Side-chain substitutions in a nanobody against a FeoA domain

The target is a FeoA domain-containing protein from Bacillales: MVLADVKAGISARIVDITQVSALVRRRLIDLDIMEGTVVRIKKILPFGGPYTLEAGGQIIGIRRNEAKQIKVVCE

The starting binder is a nanobody (VHH): EVQLVESGGGLVQPGRSLTLSCAASGSLTDDEIAGWYRQAPGKQRELVAAIYGSGTDYADSVKGRFTISRDNAKNSIYLQMNSLRPEDTALYYCARILTGPRFGTYWGQGTQVTVSS

A model of the two together, with the target as the first chain:
Amino acid sequence: MVLADVKAGISARIVDITQVSALVRRRLIDLDIMEGTVVRIKKILPFGGPYTLEAGGQIIGIRRNEAKQIKVVCE
Amino acid sequence: EVQLVESGGGLVQPGRSLTLSCAASGSLTDDEIAGWYRQAPGKQRELVAAIYGSGTDYADSVKGRFTISRDNAKNSIYLQMNSLRPEDTALYYCARILTGPRFGTYWGQGTQVTVSS
């Protein structure tokens, strides 16, 4: 499944970030967000807005098109 | 260096209103999330309100009473708080959450809001 499929309040483990742009992938890795990282969706902003998620105690915003390109598993 | 400075907190009676302001040191843009979070003693920080472009979202406990707004020309984020209740008592933080590819979250130091008779 992709990150865009995860409901707010649910945790998922990242399994593949190779489909996002190289810049986005580099920035995520700089924030210690990569394959194996567990993230939790906090909010899904309306009207095509981004997701906020929590990873490693920090909150980040992920655009919906990026969230569709990140593969995850819910465990 | 990005700085966020909150103001407008204070002690107020239940049912009254306050407006919180957050001044940002850099330019605000519509492609970032601006938000207000709060933390009561002994509790985790929780989202109160967020704005991204024209879209807004609110915690269920404040919906209909609080309004977030943003003025990019003044580099400011506002929270209008109406019909305040004792359970709104908390330290209120302004936040900027940058979306990809820039990713990053910036917090202010907080402004205290106390609602008590």

The site spans two kinds of surface. A target helix presents L23, V24, R27, L28 and L31, while neighbouring strands present K43, L45, G49, P50 and the run from I59 to I62. In the starting model, the binder's CDR3 reaches both, with F103 lodged between them, and CDR1, CDR2 and several framework residues cover the strands. Numbering is sequential along each chain and follows no antibody scheme.

All structures and effects on binding are computed rather than measured, reflecting how a structure prediction model rates the interface. Each step alters the incumbent, the best binder so far.

1. G55S, in CDR2, is predicted to be tolerated, with no clear gain. The glycine only grazes target F47, whereas serine makes a hydrogen bond to the backbone of target P46 in the same loop. Such a bond may do little more than replace one to water. The starting design remains the incumbent.

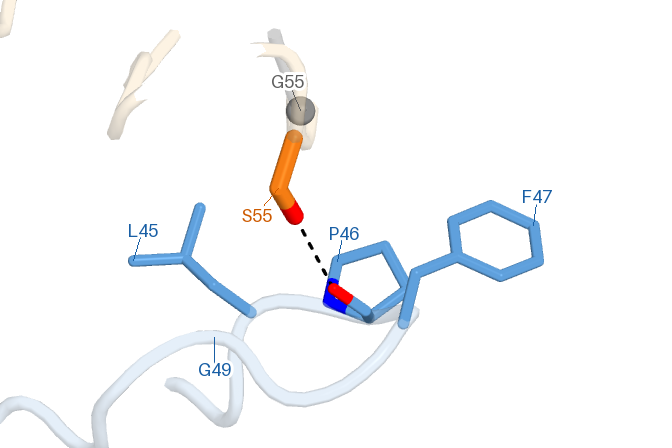
G55S beside target L45, P46, F47 and G49, with the old side chain gray, the new one orange and target residues blue. Dashes in these pictures mark polar contacts in a single prediction; the text goes by what most predictions agree on, which may be fewer bonds.

2. T99L, in CDR3, is expected to enhance affinity greatly. Leucine keeps threonine's contacts with target P50 and G61 and extends to R63. Elsewhere, the backbone of binder P101 gains a hydrogen bond to target R27, and binder I33 loses contact with target L45. A longer, wholly nonpolar side chain probably fills the space over the target's glycine better. This variant becomes the incumbent.

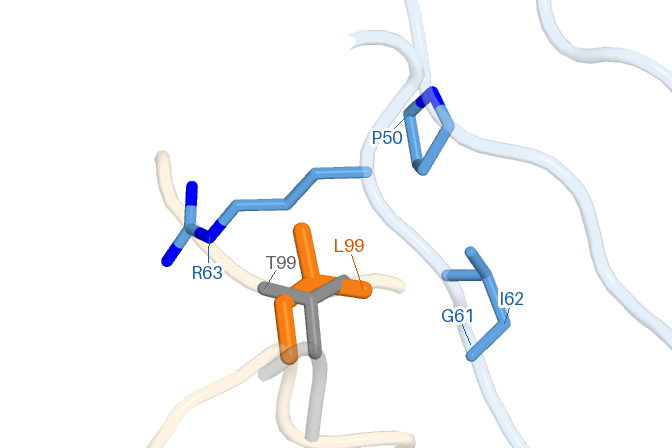
T99L with target P50, G61, I62 and R63.

3. With I33M, in CDR1, the nanobody is predicted to bind more weakly. Isoleucine rests on target P50, and methionine touches L45 and T52 as well, so the contacts alone do not explain the loss. One possibility is that ordering a flexible chain costs more than its extra reach repays. Isoleucine stays.

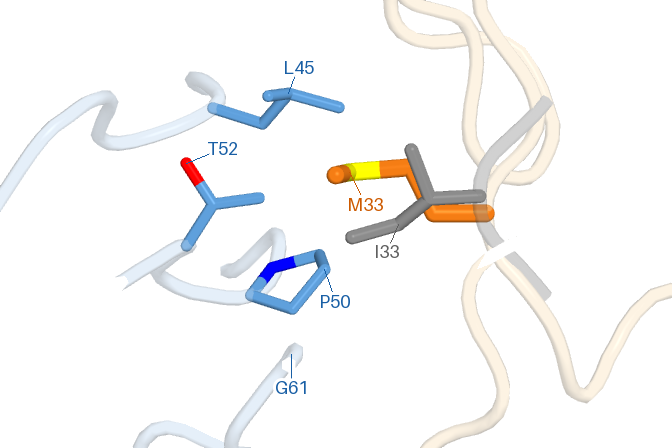
I33M with target L45, P50, T52 and G61.

4. D31Y, also in CDR1, is predicted to be severely damaging. In the incumbent, the aspartate forms a salt bridge with target R63. Tyrosine replaces that charge with a bulky neutral ring, and the variant cannot be placed reliably on the target. Loss of the ion pair is a likely cause, and D31 is retained.

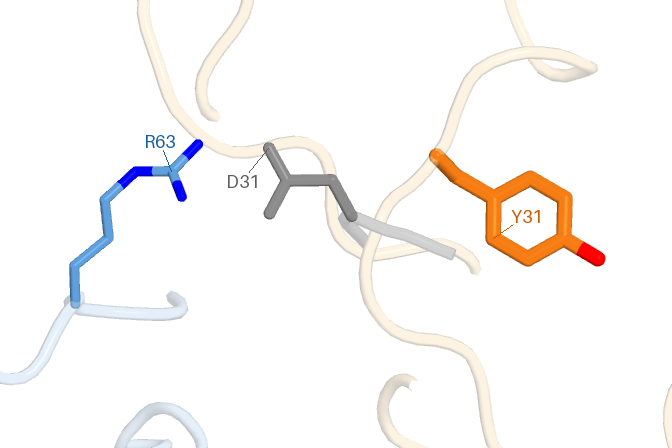
D31Y overlaid on the earlier design's pose, with target R63.

5. I33T is expected to reduce affinity sharply and is set aside. Threonine keeps the branched shape of the isoleucine that lies against target P50, but it is shorter and carries a hydroxyl. No dependable model of the complex emerges, suggesting that branching alone cannot replace hydrocarbon surface against the proline ring.

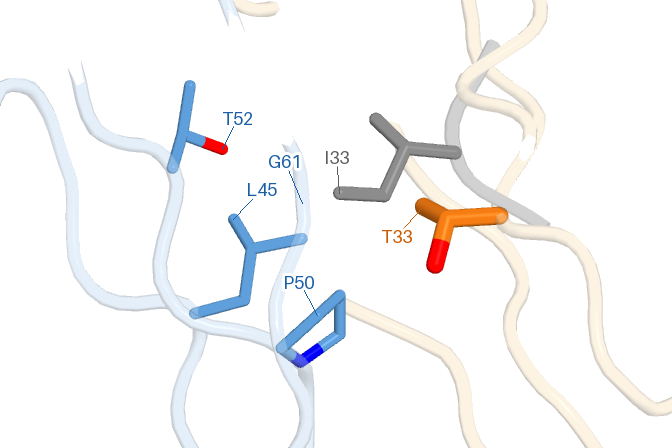
I33T with target L45, P50, T52 and G61.

6. A50L, in CDR2, is far inferior by the score. The alanine makes only glancing contact with target L45, which might look like room for a larger hydrophobic group. Yet the leucine variant finds no convincing binding position. The space may be too tight for it, and alanine is kept.

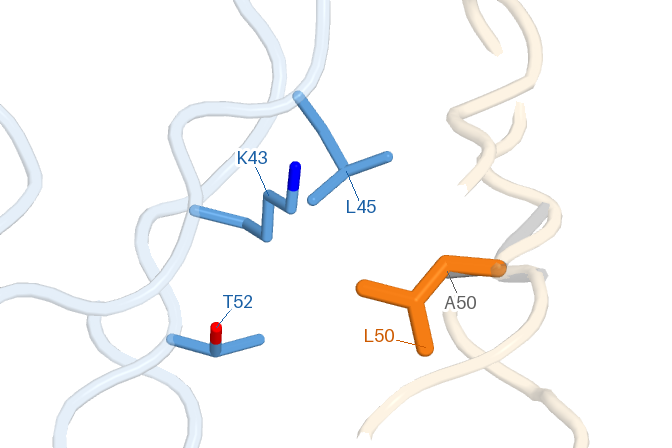
A50L overlaid on the earlier design's pose, with target K43, L45 and T52.

7. L99D is predicted to diminish binding greatly. The leucine lies across target P50, G61 and R63, and although aspartate could in principle pair with the arginine, the model settles on no trustworthy arrangement. Burying a carboxylate against proline and glycine is probably too costly, in keeping with leucine's advantage over threonine. L99 is carried forward.

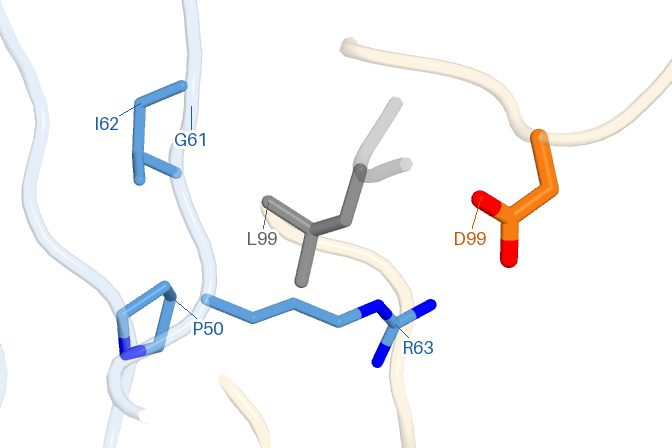
L99D overlaid on the earlier design's pose, with target P50, G61, I62 and R63.

8. G100D, in CDR3, is predicted to be highly damaging. The glycine backbone makes a hydrogen bond to target R63. With aspartate, the nanobody docks differently, and the new residue merely brushes target K43. The original loop conformation may depend on glycine's small size or backbone freedom. The incumbent stands.

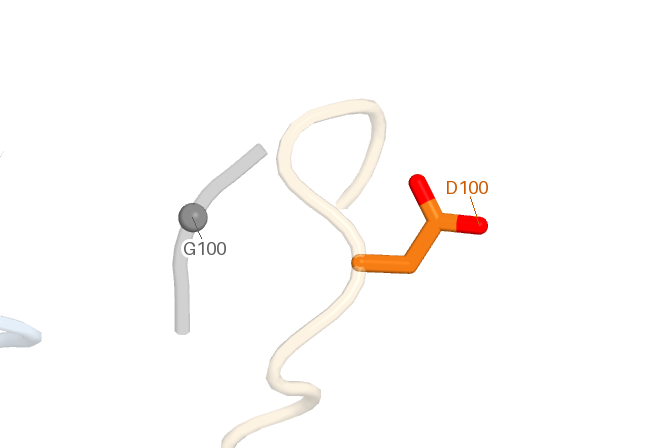
G100D, with the old binder overlaid on the new pose and no target residue near enough to draw.

9. D31Q is expected to reduce affinity substantially and is dropped. Glutamine can form hydrogen bonds but cannot reproduce aspartate's salt bridge to target R63, and the variant's placement is uncertain. Since neutral replacements as different as tyrosine and glutamine both fare badly, the negative charge appears to matter.

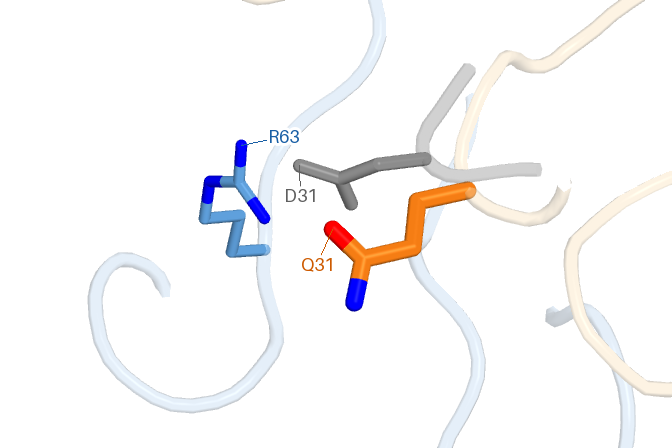
D31Q overlaid on the earlier design's pose, with target R63.

10. The CDR3 substitution F103Q gives a variant predicted to bind far more weakly. Phenylalanine nestles among target V24, R27, L28, L31 and I62, while its backbone makes a hydrogen bond to R27. Glutamine yields no credible complex, probably because its amide would give up water without finding partners in this largely nonpolar pocket. The incumbent is unchanged.

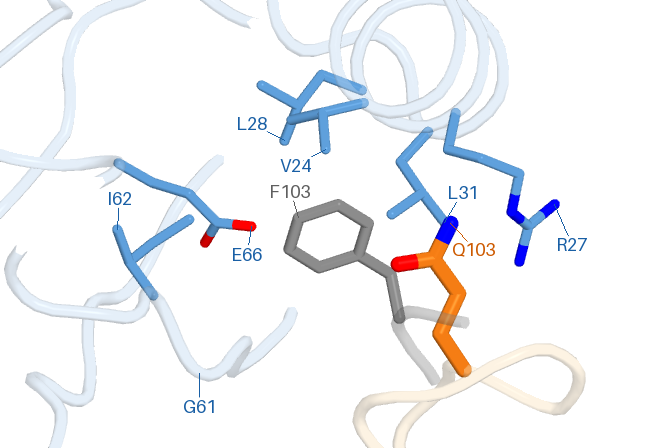
F103Q overlaid on the earlier design's pose, with target V24, R27, L28, L31 and I62.

11. G55K is expected to leave affinity about the same. Where glycine skims target L45, P46 and F47, lysine lies against F47 and forms a hydrogen bond to its backbone. Binder I33 regains target L45, while binder Y52 loses target G49. As with serine, added contacts bring no net benefit, suggesting a permissive position. The substitution is not adopted.

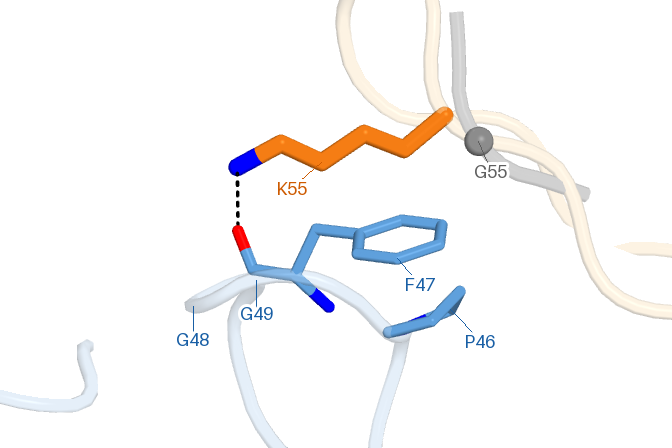
G55K with target P46, F47, G48 and G49.

12. A50K is predicted to diminish binding severely. Alanine's light touch on target L45 gives way to a complex too uncertain to interpret. Repulsion from nearby target K43 could contribute, but uncharged leucine also fares badly here, so excess bulk is the simpler inference. Alanine again stays.

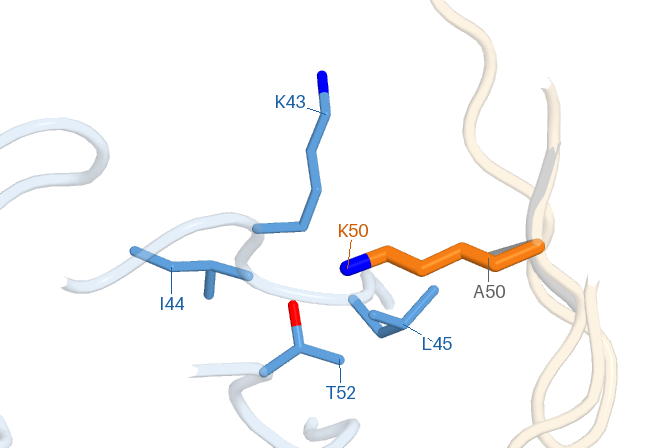
A50K overlaid on the earlier design's pose, with target K43, I44, L45 and T52.

13. L98I, in CDR3, is markedly inferior by the score and is discarded. The leucine scarcely meets target G61, yet its isomer leaves the nanobody without a well-defined position on the target. The contacts do not account for this. Moving the branch closer to the backbone may disturb the shape of CDR3.

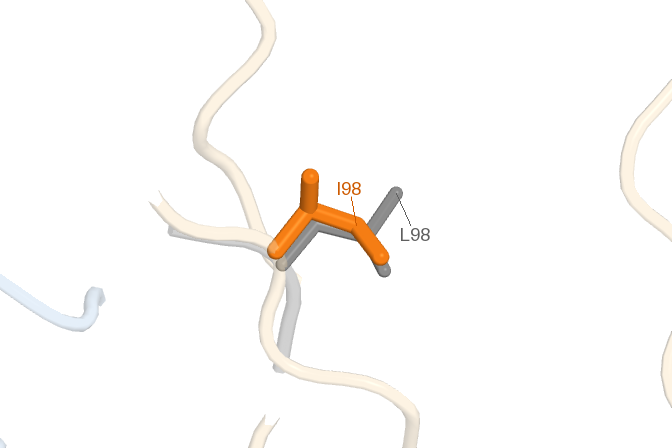
L98I, with no target residue near enough to draw.

14. G100H is expected to reduce affinity. Histidine preserves the backbone hydrogen bond to target R63 and adds contacts with target L23 and V24. However, binder P101 parts from L23, and the backbones of binder P101 and R102 lose their hydrogen bonds to target R27. A side chain here seems to unsettle the loop, though histidine costs less than aspartate. Glycine is retained.

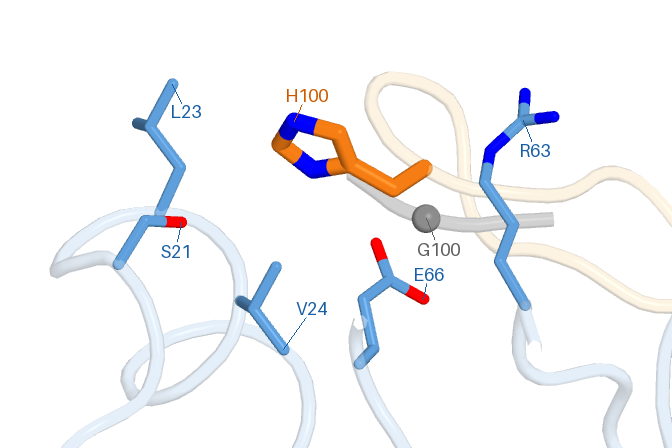
G100H with target S21, L23, V24, R63 and E66.

15. I33N is predicted to be very damaging. A polar amide replaces the hydrocarbon that meets target P50, and no reliable binding geometry results. Asparagine and threonine both cost more than methionine, which suggests that this position needs nonpolar character first and isoleucine's particular shape second. I33 remains.

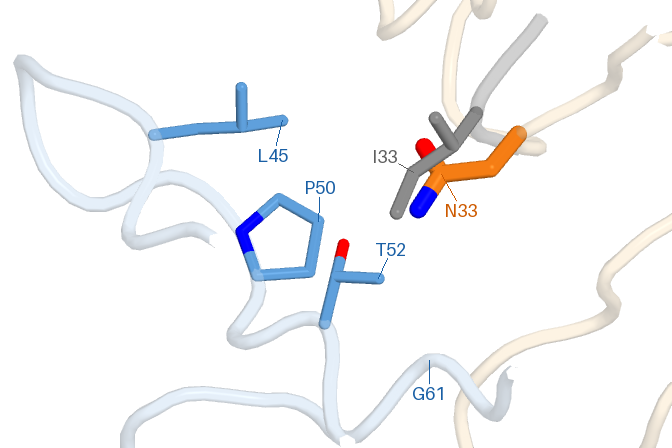
I33N with target L45, P50, T52 and G61.

16. With F103M, the nanobody is predicted to bind more tightly. Methionine keeps the backbone hydrogen bond to target R27 and the contacts with L28, L31 and I62, while trading packing against V24 and R27 for I60. The gain comes despite lost backbone hydrogen bonds from binder G100 to target R63 and from binder P101 and R102 to target R27. A flexible chain that, unlike glutamine, stays nonpolar may fit the pocket better than a rigid ring. This variant becomes the incumbent.

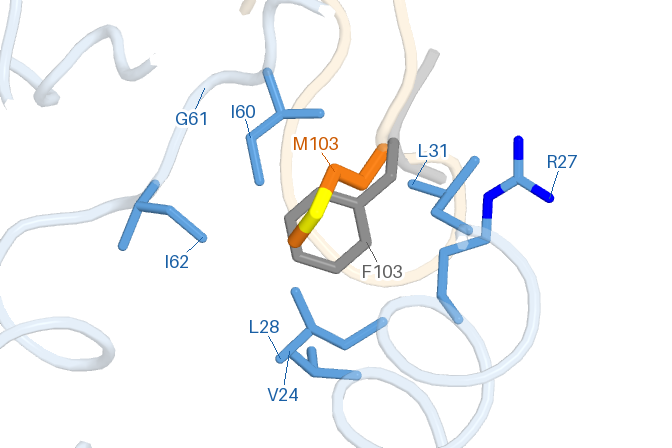
F103M with target V24, R27, L28, L31, I60, G61 and I62.

17. P101D, in CDR3, is predicted to be tolerated, leaving binding essentially unchanged. Aspartate leans on target L23 as proline does, and binder M103 picks up packing against target R27. The proline ring thus seems dispensable, but the added charge offers no evident advantage, and the incumbent holds.

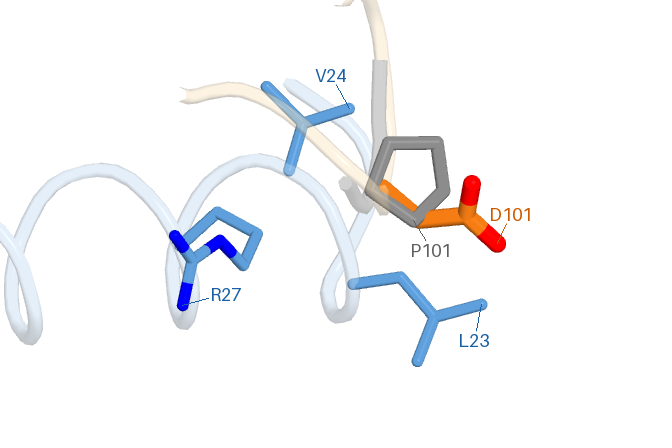
P101D with target L23, V24 and R27.

The best design overall carries T99L and F103M. It is predicted to bind far more tightly than the start, and its interface is modelled with moderate confidence.

Its sequence is: EVQLVESGGGLVQPGRSLTLSCAASGSLTDDEIAGWYRQAPGKQRELVAAIYGSGTDYADSVKGRFTISRDNAKNSIYLQMNSLRPEDTALYYCARILLGPRMGTYWGQGTQVTVSS

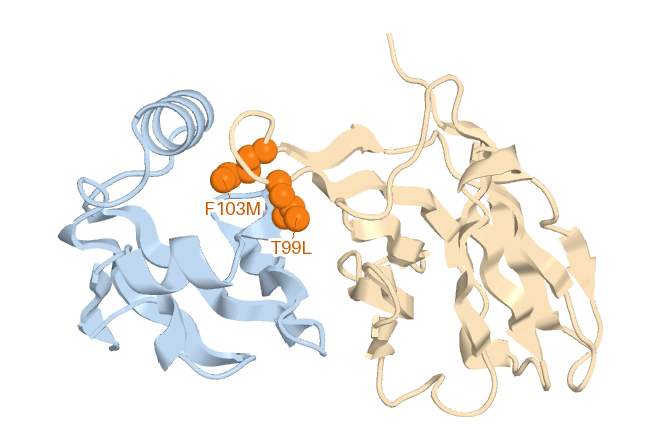
The final complex, with the target pale blue, the binder pale orange and the side chains changed by T99L and F103M as orange spheres.

The predictions favor a binder that meets this target with well-fitted nonpolar side chains at three positions. Leucine at binder position 99 covers target P50, G61 and R63. Methionine, or less favorably phenylalanine, at 103 occupies the pocket lined by target L28, L31 and I62. Isoleucine at 33 rests on target P50. Every polar residue tried at these positions is much inferior by the score. Charge is favored at binder position 31, where aspartate pairs with target R63.

Around this core, binder L47 and D57 meet target K43, Y52 covers target G49 and P50, I97 touches target I60, and T105 and W107 engage target I59, although no step tests their importance.

The predictions also favor keeping binder A50 and G100 small and leaving L98 in place, however little these residues appear to pack against the target. Positions 55 and 101 accept the substitutions tried without benefit. The changes to avoid are polar groups in the nonpolar core, removal of the charge at 31, added bulk at 50 or 100, and branching next to the backbone at 98.